Side-chain swaps in an antibody Fv modelled against an Actinomycetes excisionase

Target excisionase: MGPDDKLLTPAELAEWRGTTIRSLAQERYMGRGPKFLKLGTRTVRYRVKDVREWLDESTRTITEG

Starting Fv, numbered sequentially along each chain: VH: QVQLVQSGAEVKKPGASVKVSCKASGYTFTKFDMHWVRQAPGQGLEWMGYIIPILYMAKYNEKFKGKATMTSDTSASTAYMELSSLRSDDTAVYYCARSKFGRSGMDYWGQGTTVTVSS VL: DIVMTQSPSTLSASVGDRVTITCKASQSIGNNLAWYQQKPGKAPKLLISDANKLQSGVPSRFSGSGSGTEFTLTISSLQPDDFATYFCQQYSGRRWTFGQGTKLEIK

Structure prediction before any mutation:
Amino acid sequence: MGPDDKLLTPAELAEWRGTTIRSLAQERYMGRGPKFLKLGTRTVRYRVKDVREWLDESTRTITEG
Amino acid sequence: QVQLVQSGAEVKKPGASVKVSCKASGYTFTKFDMHWVRQAPGQGLEWMGYIIPILYMAKYNEKFKGKATMTSDTSASTAYMELSSLRSDDTAVYYCARSKFGRSGMDYWGQGTTVTVSS
Amino acid sequence: DIVMTQSPSTLSASVGDRVTITCKASQSIGNNLAWYQQKPGKAPKLLISDANKLQSGVPSRFSGSGSGTEFTLTISSLQPDDFATYFCQQYSGRRWTFGQGTKLEIK
């Protein structure tokens, strides 16, 4: 099992992103942010692979400050 | 309380390799990204790239691709940088420095590791 | 690469003086700019992020201003501890770059 298959919780991702679990949930609802896994009815996880892909796509979009 | 402690000074011959470590304490290691910055004697600062520990992912300044390899060991809260095929112009102080995700300054720095390459 | 140009390269001043250091970017970087202080033999220390946000623990005599391509670091009343080299750094582009530094010396 390589790093691509490792799973992150919404809490872990939010901490690194500097955002909230609620903000991540809003992203998922709006169809934005990294792909995610829905495990059962209430459990969300993110694969490291999918977060990497999301980051690469976001980096291609230049944001003006 | 946040502290980045780097490995000791190294003296190497041309063609050798060196691996510098940067041990973090006082914060959750995977919450931040870790950068490497070098400073040649009497010169300014040069950004080399960074590692994202939670993603097991490194991003390099293109100038240092093939020269530097950046890794981390999350269980040891330690970042590493290996420099290969050392040349005399690789002589510098190498710093690790942490940043938040995205666009931010580097708020804490290690003490620096002097690498001297001489024949 | 975004080139960061500081001026002056060396600045002589006395304790109590008001000092301004300028940093120009070769293209707009918005507010994605940090200022660092470095003393000989020591690591850089972050003073200001996002052009004007003072880092915790940094004395209020330090301030930053500017956006786009021109930025300034101001020290309102120099103290003996402020004699050091100062670097600006942009984090807008793919590759982060530093200015060449400004050495602030005692007059």
């Amino acid at each position: 099992m390589g790093p691509d298959d490792k799973l992150l919780t919404p809490a872990e991702l939010a901490e690194w992103r500097g955002t909230t679990i609620r903000s991540l949930a809003q992203e998922r609802y709006m169809g934005r942010g990294p792909k995610f896994l829905k495990l059962g009815t209430r459990t969300v996880r993110y694969r490291v692979k999918d977060v990497r892909e999301w980051l690469d796509e976001s980096t291609r979009t230049i944001t003006e400050g | 309380q946040v502290q980045l402690v780097q490995s000791g000074a190294e003296v190497k011959k041309p063609g050798a390799s060196v691996k510098v470590s940067c041990k973090a304490s006082g914060y959750t290691f995977t919450k931040f990204d870790m950068h490497w910055v070098r400073q040649a004697p009497g010169q300014g600062l040069e950004w080399m790239g960074y590692i994202i520990p939670i993603l097991y992912m490194a991003k390099y300044n293109e100038k240092f691709k093939g020269k530097a390899t950046m890794t981390s060991d999350t269980s040891a809260s330690t970042a590493y940088m290996e420099l290969s095929s050392l040349r005399s112009d690789d002589t510098a102080v190498y710093y690790c420095a942490r940043s938040k995700f995205g666009r931010s300054g580097m708020d804490y720095w290690g003490q620096g590791t002097t690498v001297t390459v001489s024949s | 690469d975004i080139v960061m140009t500081q001026s002056p390269s060396t600045l002589s001043a006395s304790v109590g003086d008001r000092v301004t250091i300028t940093c120009k970017a070769s293209q707009s970087i918005g507010n994605n700019l940090a200022w660092y202080q470095q003393k000989p033999g020591k690591a850089p220390k972050l003073l200001i992020s996002d052009a004007n946000k003072l880092q915790s623990g940094v004395p209020s005599r330090f301030s930053g201003s500017g956006s786009g391509t021109e930025f300034t670091l101001t020290i309102s009343s120099l103290q003996p501890d402020d004699f050091a080299t100062y670097f600006c750094q942009q984090y807008s582009g793919r590759r982060w770059t530093f200015g060449q530094g400004t050495k602030l010396e005692i007059k």

All structures and binding outcomes described here were predicted by computation, and none was measured.

1. Heavy-chain I52V+I54L+F101R gave a poorer predicted binder than the starting Fv. The two aliphatic swaps preserved their contacts around target W16. Heavy-chain F101, however, had lain against target W16, R17, W54 and L55, whereas arginine reached only W16. Lost aromatic packing was a plausible cause, although that swap was not tested alone.

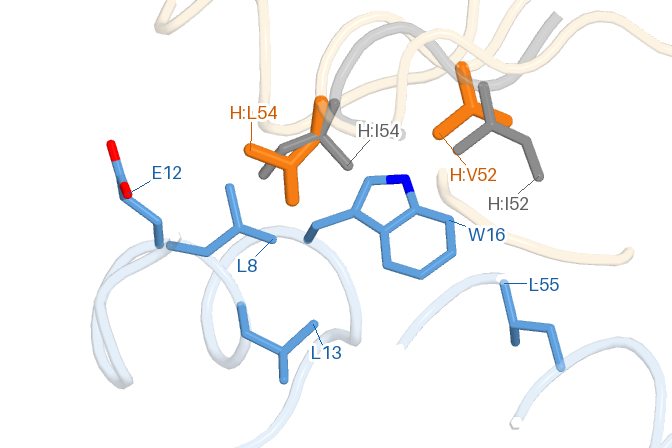
Heavy-chain I52V+I54L beside target L8, E12 and W16, with old side chains in gray, new ones in orange and target residues in blue. Throughout, dashed lines are the polar contacts of just the one model drawn; the discussion ignores those that don't recur across predictions.

2. With heavy-chain I52P, predicted affinity fell sharply. Isoleucine had rested on target W16, and the variant could not be placed reliably. Proline restricts the backbone and may have distorted CDR-H2.

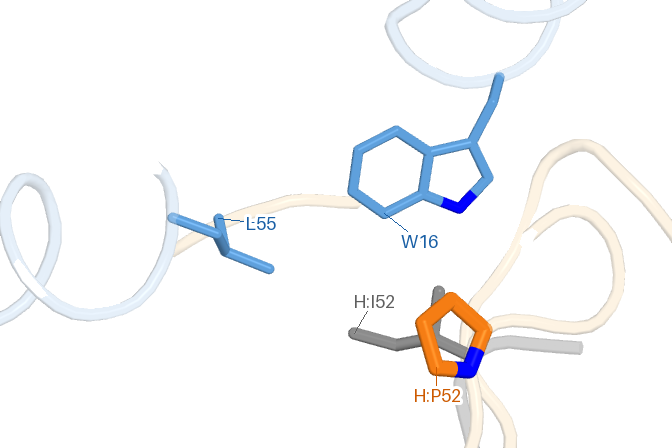
Heavy-chain I52P with target W16 and L55.

3. Heavy-chain T30F+L55I+Y56F was predicted to be tolerated, without a gain, and was not kept. Heavy-chain F30 met target E12 and E15, where threonine had only grazed W16, and heavy-chain I55 exchanged target W16 for V48. Heavy-chain F56 lost the hydrogen bond to target K6 but packed against the target's N-terminus, while heavy-chain F101 lost target L55. Both backbone hydrogen bonds to target R52 survived, and the other gains and losses may have cancelled.

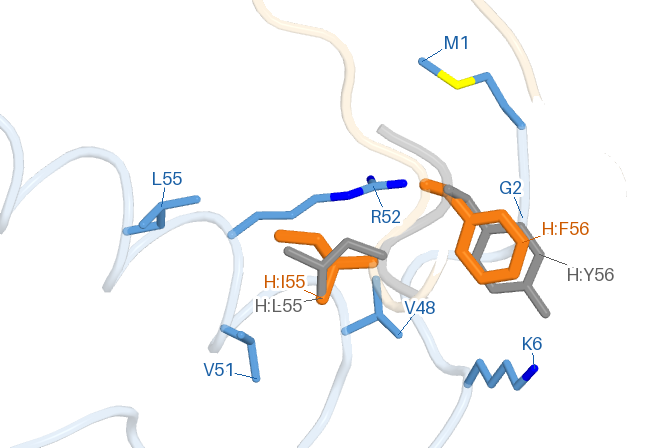
Heavy-chain L55I+Y56F with target K6, V48, V51 and R52.

4. Heavy-chain D33R+M57Q + light-chain N31S was predicted to be very damaging, and no dependable complex emerged. Heavy-chain D33 had hydrogen-bonded to target W16 and heavy-chain M57 had leaned on target R52, while light-chain N31 had no stable contact. A longer, oppositely charged side chain at position 33 was one possible cause.

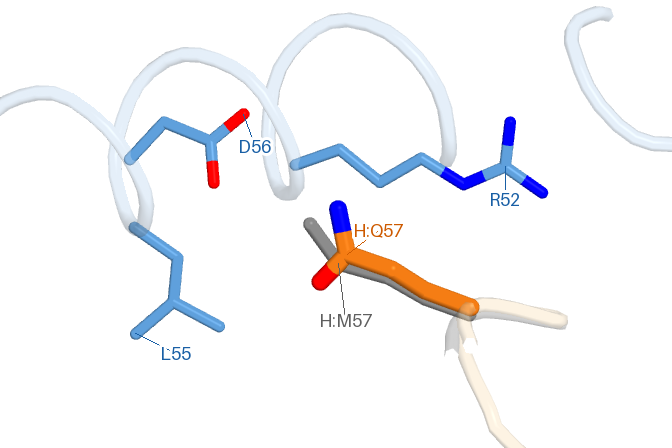
Heavy-chain M57Q with target R52, L55 and D56.

5. Computed binding went down steeply with heavy-chain I54F+R103L + light-chain N31T, leaving the docking uncertain. Of the replaced residues, only heavy-chain I54 had consistently touched the target, at L8, E12 and W16. A rigid ring may have crowded that site, though indirect effects of the other swaps remained possible.

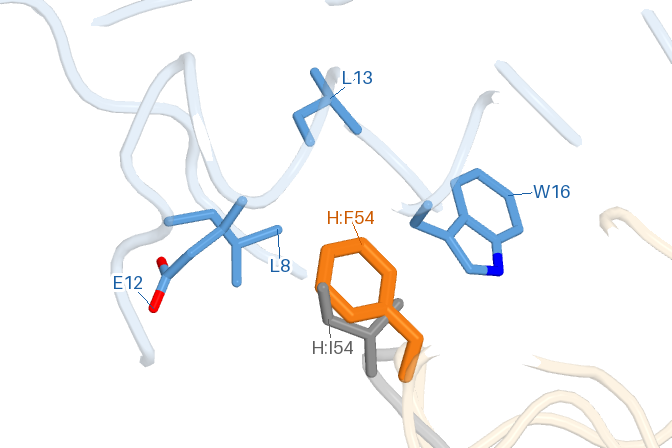
Heavy-chain I54F with target L8, E12, L13 and W16.

6. Heavy-chain I52V+M57Q + light-chain N32Q lowered predicted affinity. Heavy-chain positions 52 and 57 still met target W16 and R52, respectively, and the light-chain position still lacked a lasting contact, but the Fv shifted on the target. These contacts did not explain the decline.

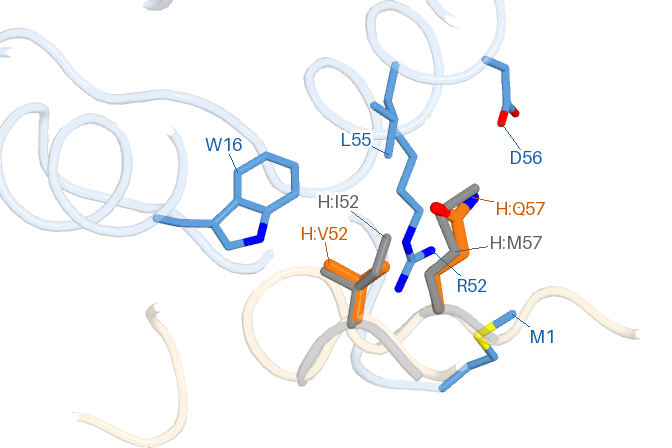
Heavy-chain I52V+M57Q with target W16, R52, L55 and D56.

7. Light-chain G93N produced a better predicted binder, which replaced the starting Fv as the working design. Neither residue engaged the target steadily, so direct contact did not account for the gain. Replacing a flexible glycine may have steadied CDR-L3.

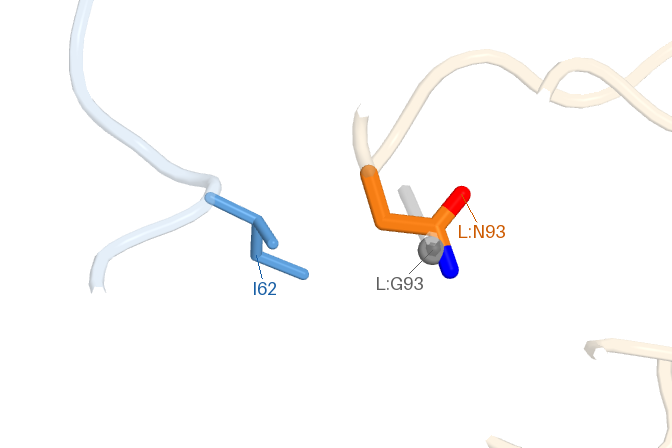
Light-chain G93N with target I62.

8. Heavy-chain L55P was predicted to be severely harmful. Leucine had packed against target W16, V51 and R52 and formed a backbone hydrogen bond to R52. The variant had no trustworthy placement, but proline probably both reduced the hydrophobic surface and altered the loop backbone.

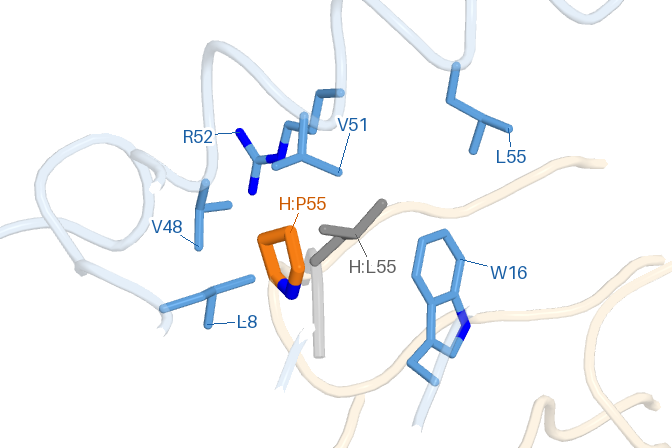
Heavy-chain L55P, overlaid on the earlier design's pose, with target W16, V51 and R52.

9. Predicted affinity rose with heavy-chain I54L+M57Y+F101Y, and all three swaps joined the working design. Heavy-chain Y57 kept methionine's contact with target R52, added packing against target L55 and hydrogen-bonded to target D56, which lost its salt bridge to heavy-chain K59. Heavy-chain L54 held target L8 and W16 but released E12, and heavy-chain Y101 held target W16, R17 and W54 but released L55. The added contacts pointed to position 57, although this design could not apportion the credit.

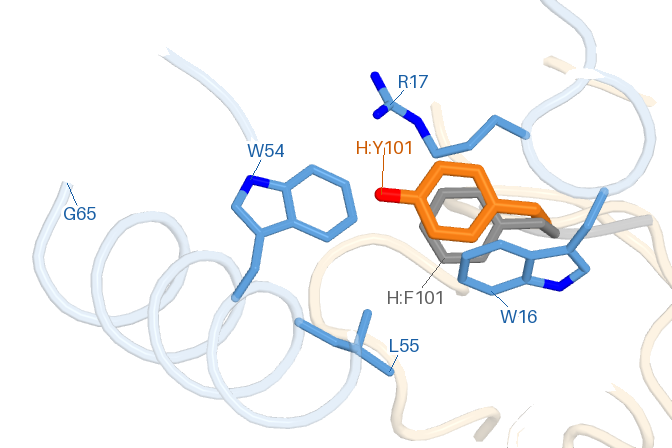
Heavy-chain F101Y with target W16, R17, W54 and L55.

10. Heavy-chain K31F+L54W+Y101V was a far poorer predicted binder than the new working design, and its orientation was unresolved. The swaps removed a lysine beside acidic target E15, put a bulky indole where leucine had met target L8 and W16, and took away the ring against target R17 and W54. Any of these could have contributed.

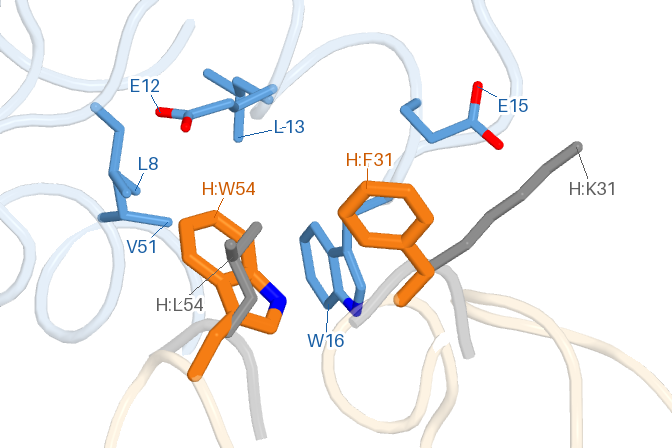
Heavy-chain K31F+L54W with target L8, E12, E15 and W16.

11. Heavy-chain G102N was predicted to be harmless but brought no advantage, and glycine was retained. Neither residue made a persistent target contact, consistent with a CDR-H3 position just outside the interface.

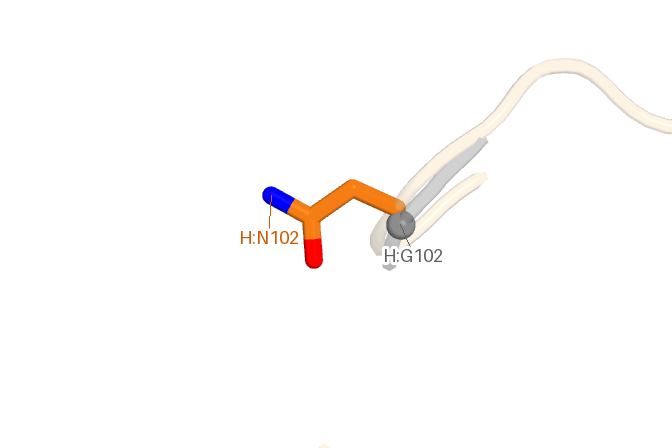
Heavy-chain G102N, with no target residue near enough to be drawn.

12. With heavy-chain Y101D, computed binding went down. Tyrosine had covered target W16, R17 and W54, whereas aspartate only brushed W16 and R17. A new hydrogen bond from heavy-chain K100 to the backbone of target E15 did not compensate. Despite the nearby arginine, this patch appeared to prefer a broad ring to a small negative side chain.

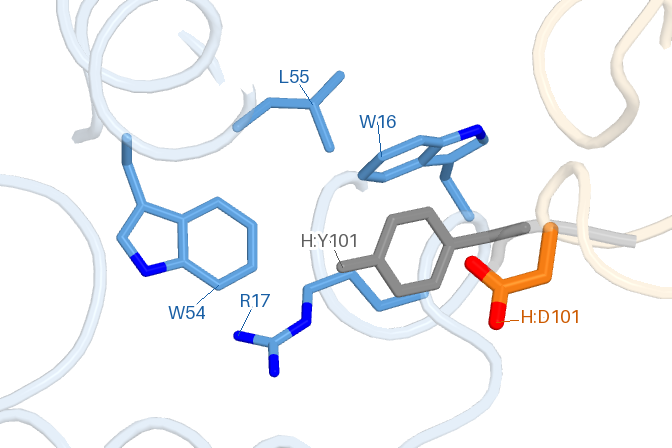
Heavy-chain Y101D with target W16, R17, W54 and L55.

13. Heavy-chain Y57F was predicted to be harmful. The ring still lay against target R52 and L55, but the hydrogen bond to target D56 disappeared. Because only the hydroxyl was removed, the result suggested that this bond contributed beyond the packing of the ring.

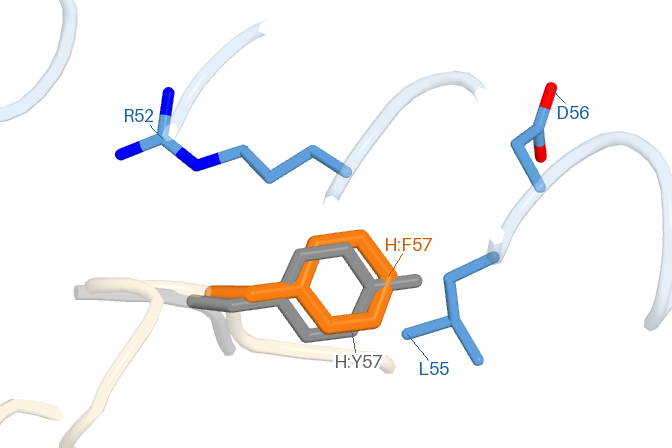
Heavy-chain Y57F with target R52, L55 and D56.

14. Predicted affinity fell heavily with heavy-chain L54M+Y57N+Y101L, which yielded no reliable complex. Both tyrosine rings were removed, and a more flexible side chain replaced the leucine beside target L8 and W16. Asparagine was probably too short to reproduce tyrosine's packing and its bond to target D56, but the three effects could not be separated.

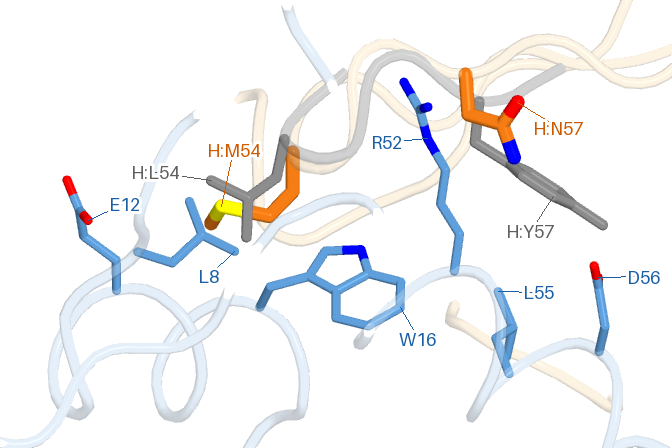
Heavy-chain L54M+Y57N with target L8, W16, R52 and D56.

15. Heavy-chain I52M left computed binding essentially unchanged and was not adopted. Methionine kept the contact with target W16 and also reached target L55, as did heavy-chain Y101. Target D56 gained packing from heavy-chain Y57 and regained its salt bridge with heavy-chain K59. The extra contacts did not explain the flat result.

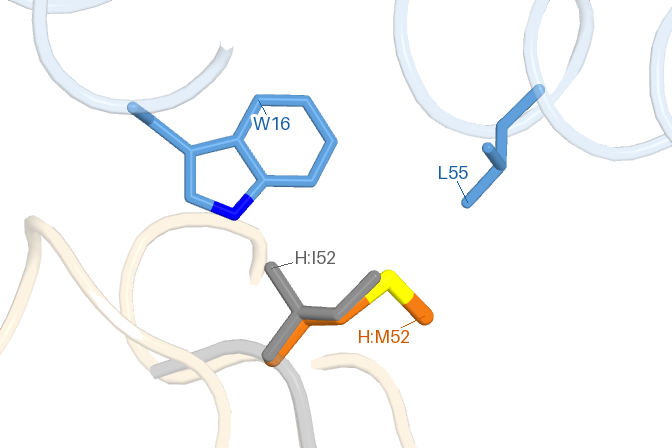
Heavy-chain I52M with target W16 and L55.

The best overall was design 9, carrying heavy-chain I54L+M57Y+F101Y + light-chain G93N. It was a far better predicted binder than the starting Fv, and its interface was modelled with confidence.

Final Fv: VH: QVQLVQSGAEVKKPGASVKVSCKASGYTFTKFDMHWVRQAPGQGLEWMGYIIPLLYYAKYNEKFKGKATMTSDTSASTAYMELSSLRSDDTAVYYCARSKYGRSGMDYWGQGTTVTVSS VL: DIVMTQSPSTLSASVGDRVTITCKASQSIGNNLAWYQQKPGKAPKLLISDANKLQSGVPSRFSGSGSGTEFTLTISSLQPDDFATYFCQQYSNRRWTFGQGTKLEIK

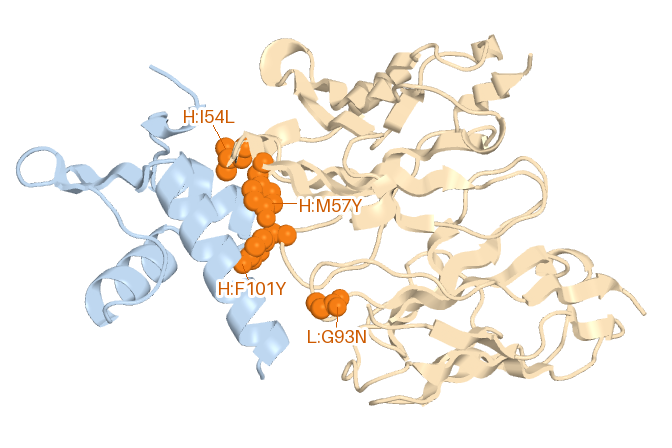
The final complex, with the target in pale blue, the Fv in pale orange and side chains that differ from the start as orange spheres.

Overall, the predictions favored a largely hydrophobic heavy-chain surface around target W16, with isoleucine or methionine at position 52, leucine at 54 and 55, and an aromatic ring at 101 extending to target R17 and W54. They also favored tyrosine at heavy-chain 57, its ring against target R52 and L55 and its hydroxyl bonded to target D56. Other contacts in the final model were not tested by single swaps: heavy-chain K31 lay against target E15, and hydrogen bonds joined heavy-chain D33 to target W16, heavy-chain Y56 to target K6, and light-chain R94 to target T59. Asparagine was preferred to glycine at light-chain 93, apparently through an indirect effect.

The predictions disfavored proline at heavy-chain 52 or 55, in the loop that made backbone hydrogen bonds to target R52, as well as aspartate at heavy-chain 101 and loss of the hydroxyl at heavy-chain 57. On the weaker evidence of combined swaps, they also argued against heavy-chain arginine at 33, valine at 52, bulky aromatics at 54, amides at 57 and other non-aromatic residues at 101.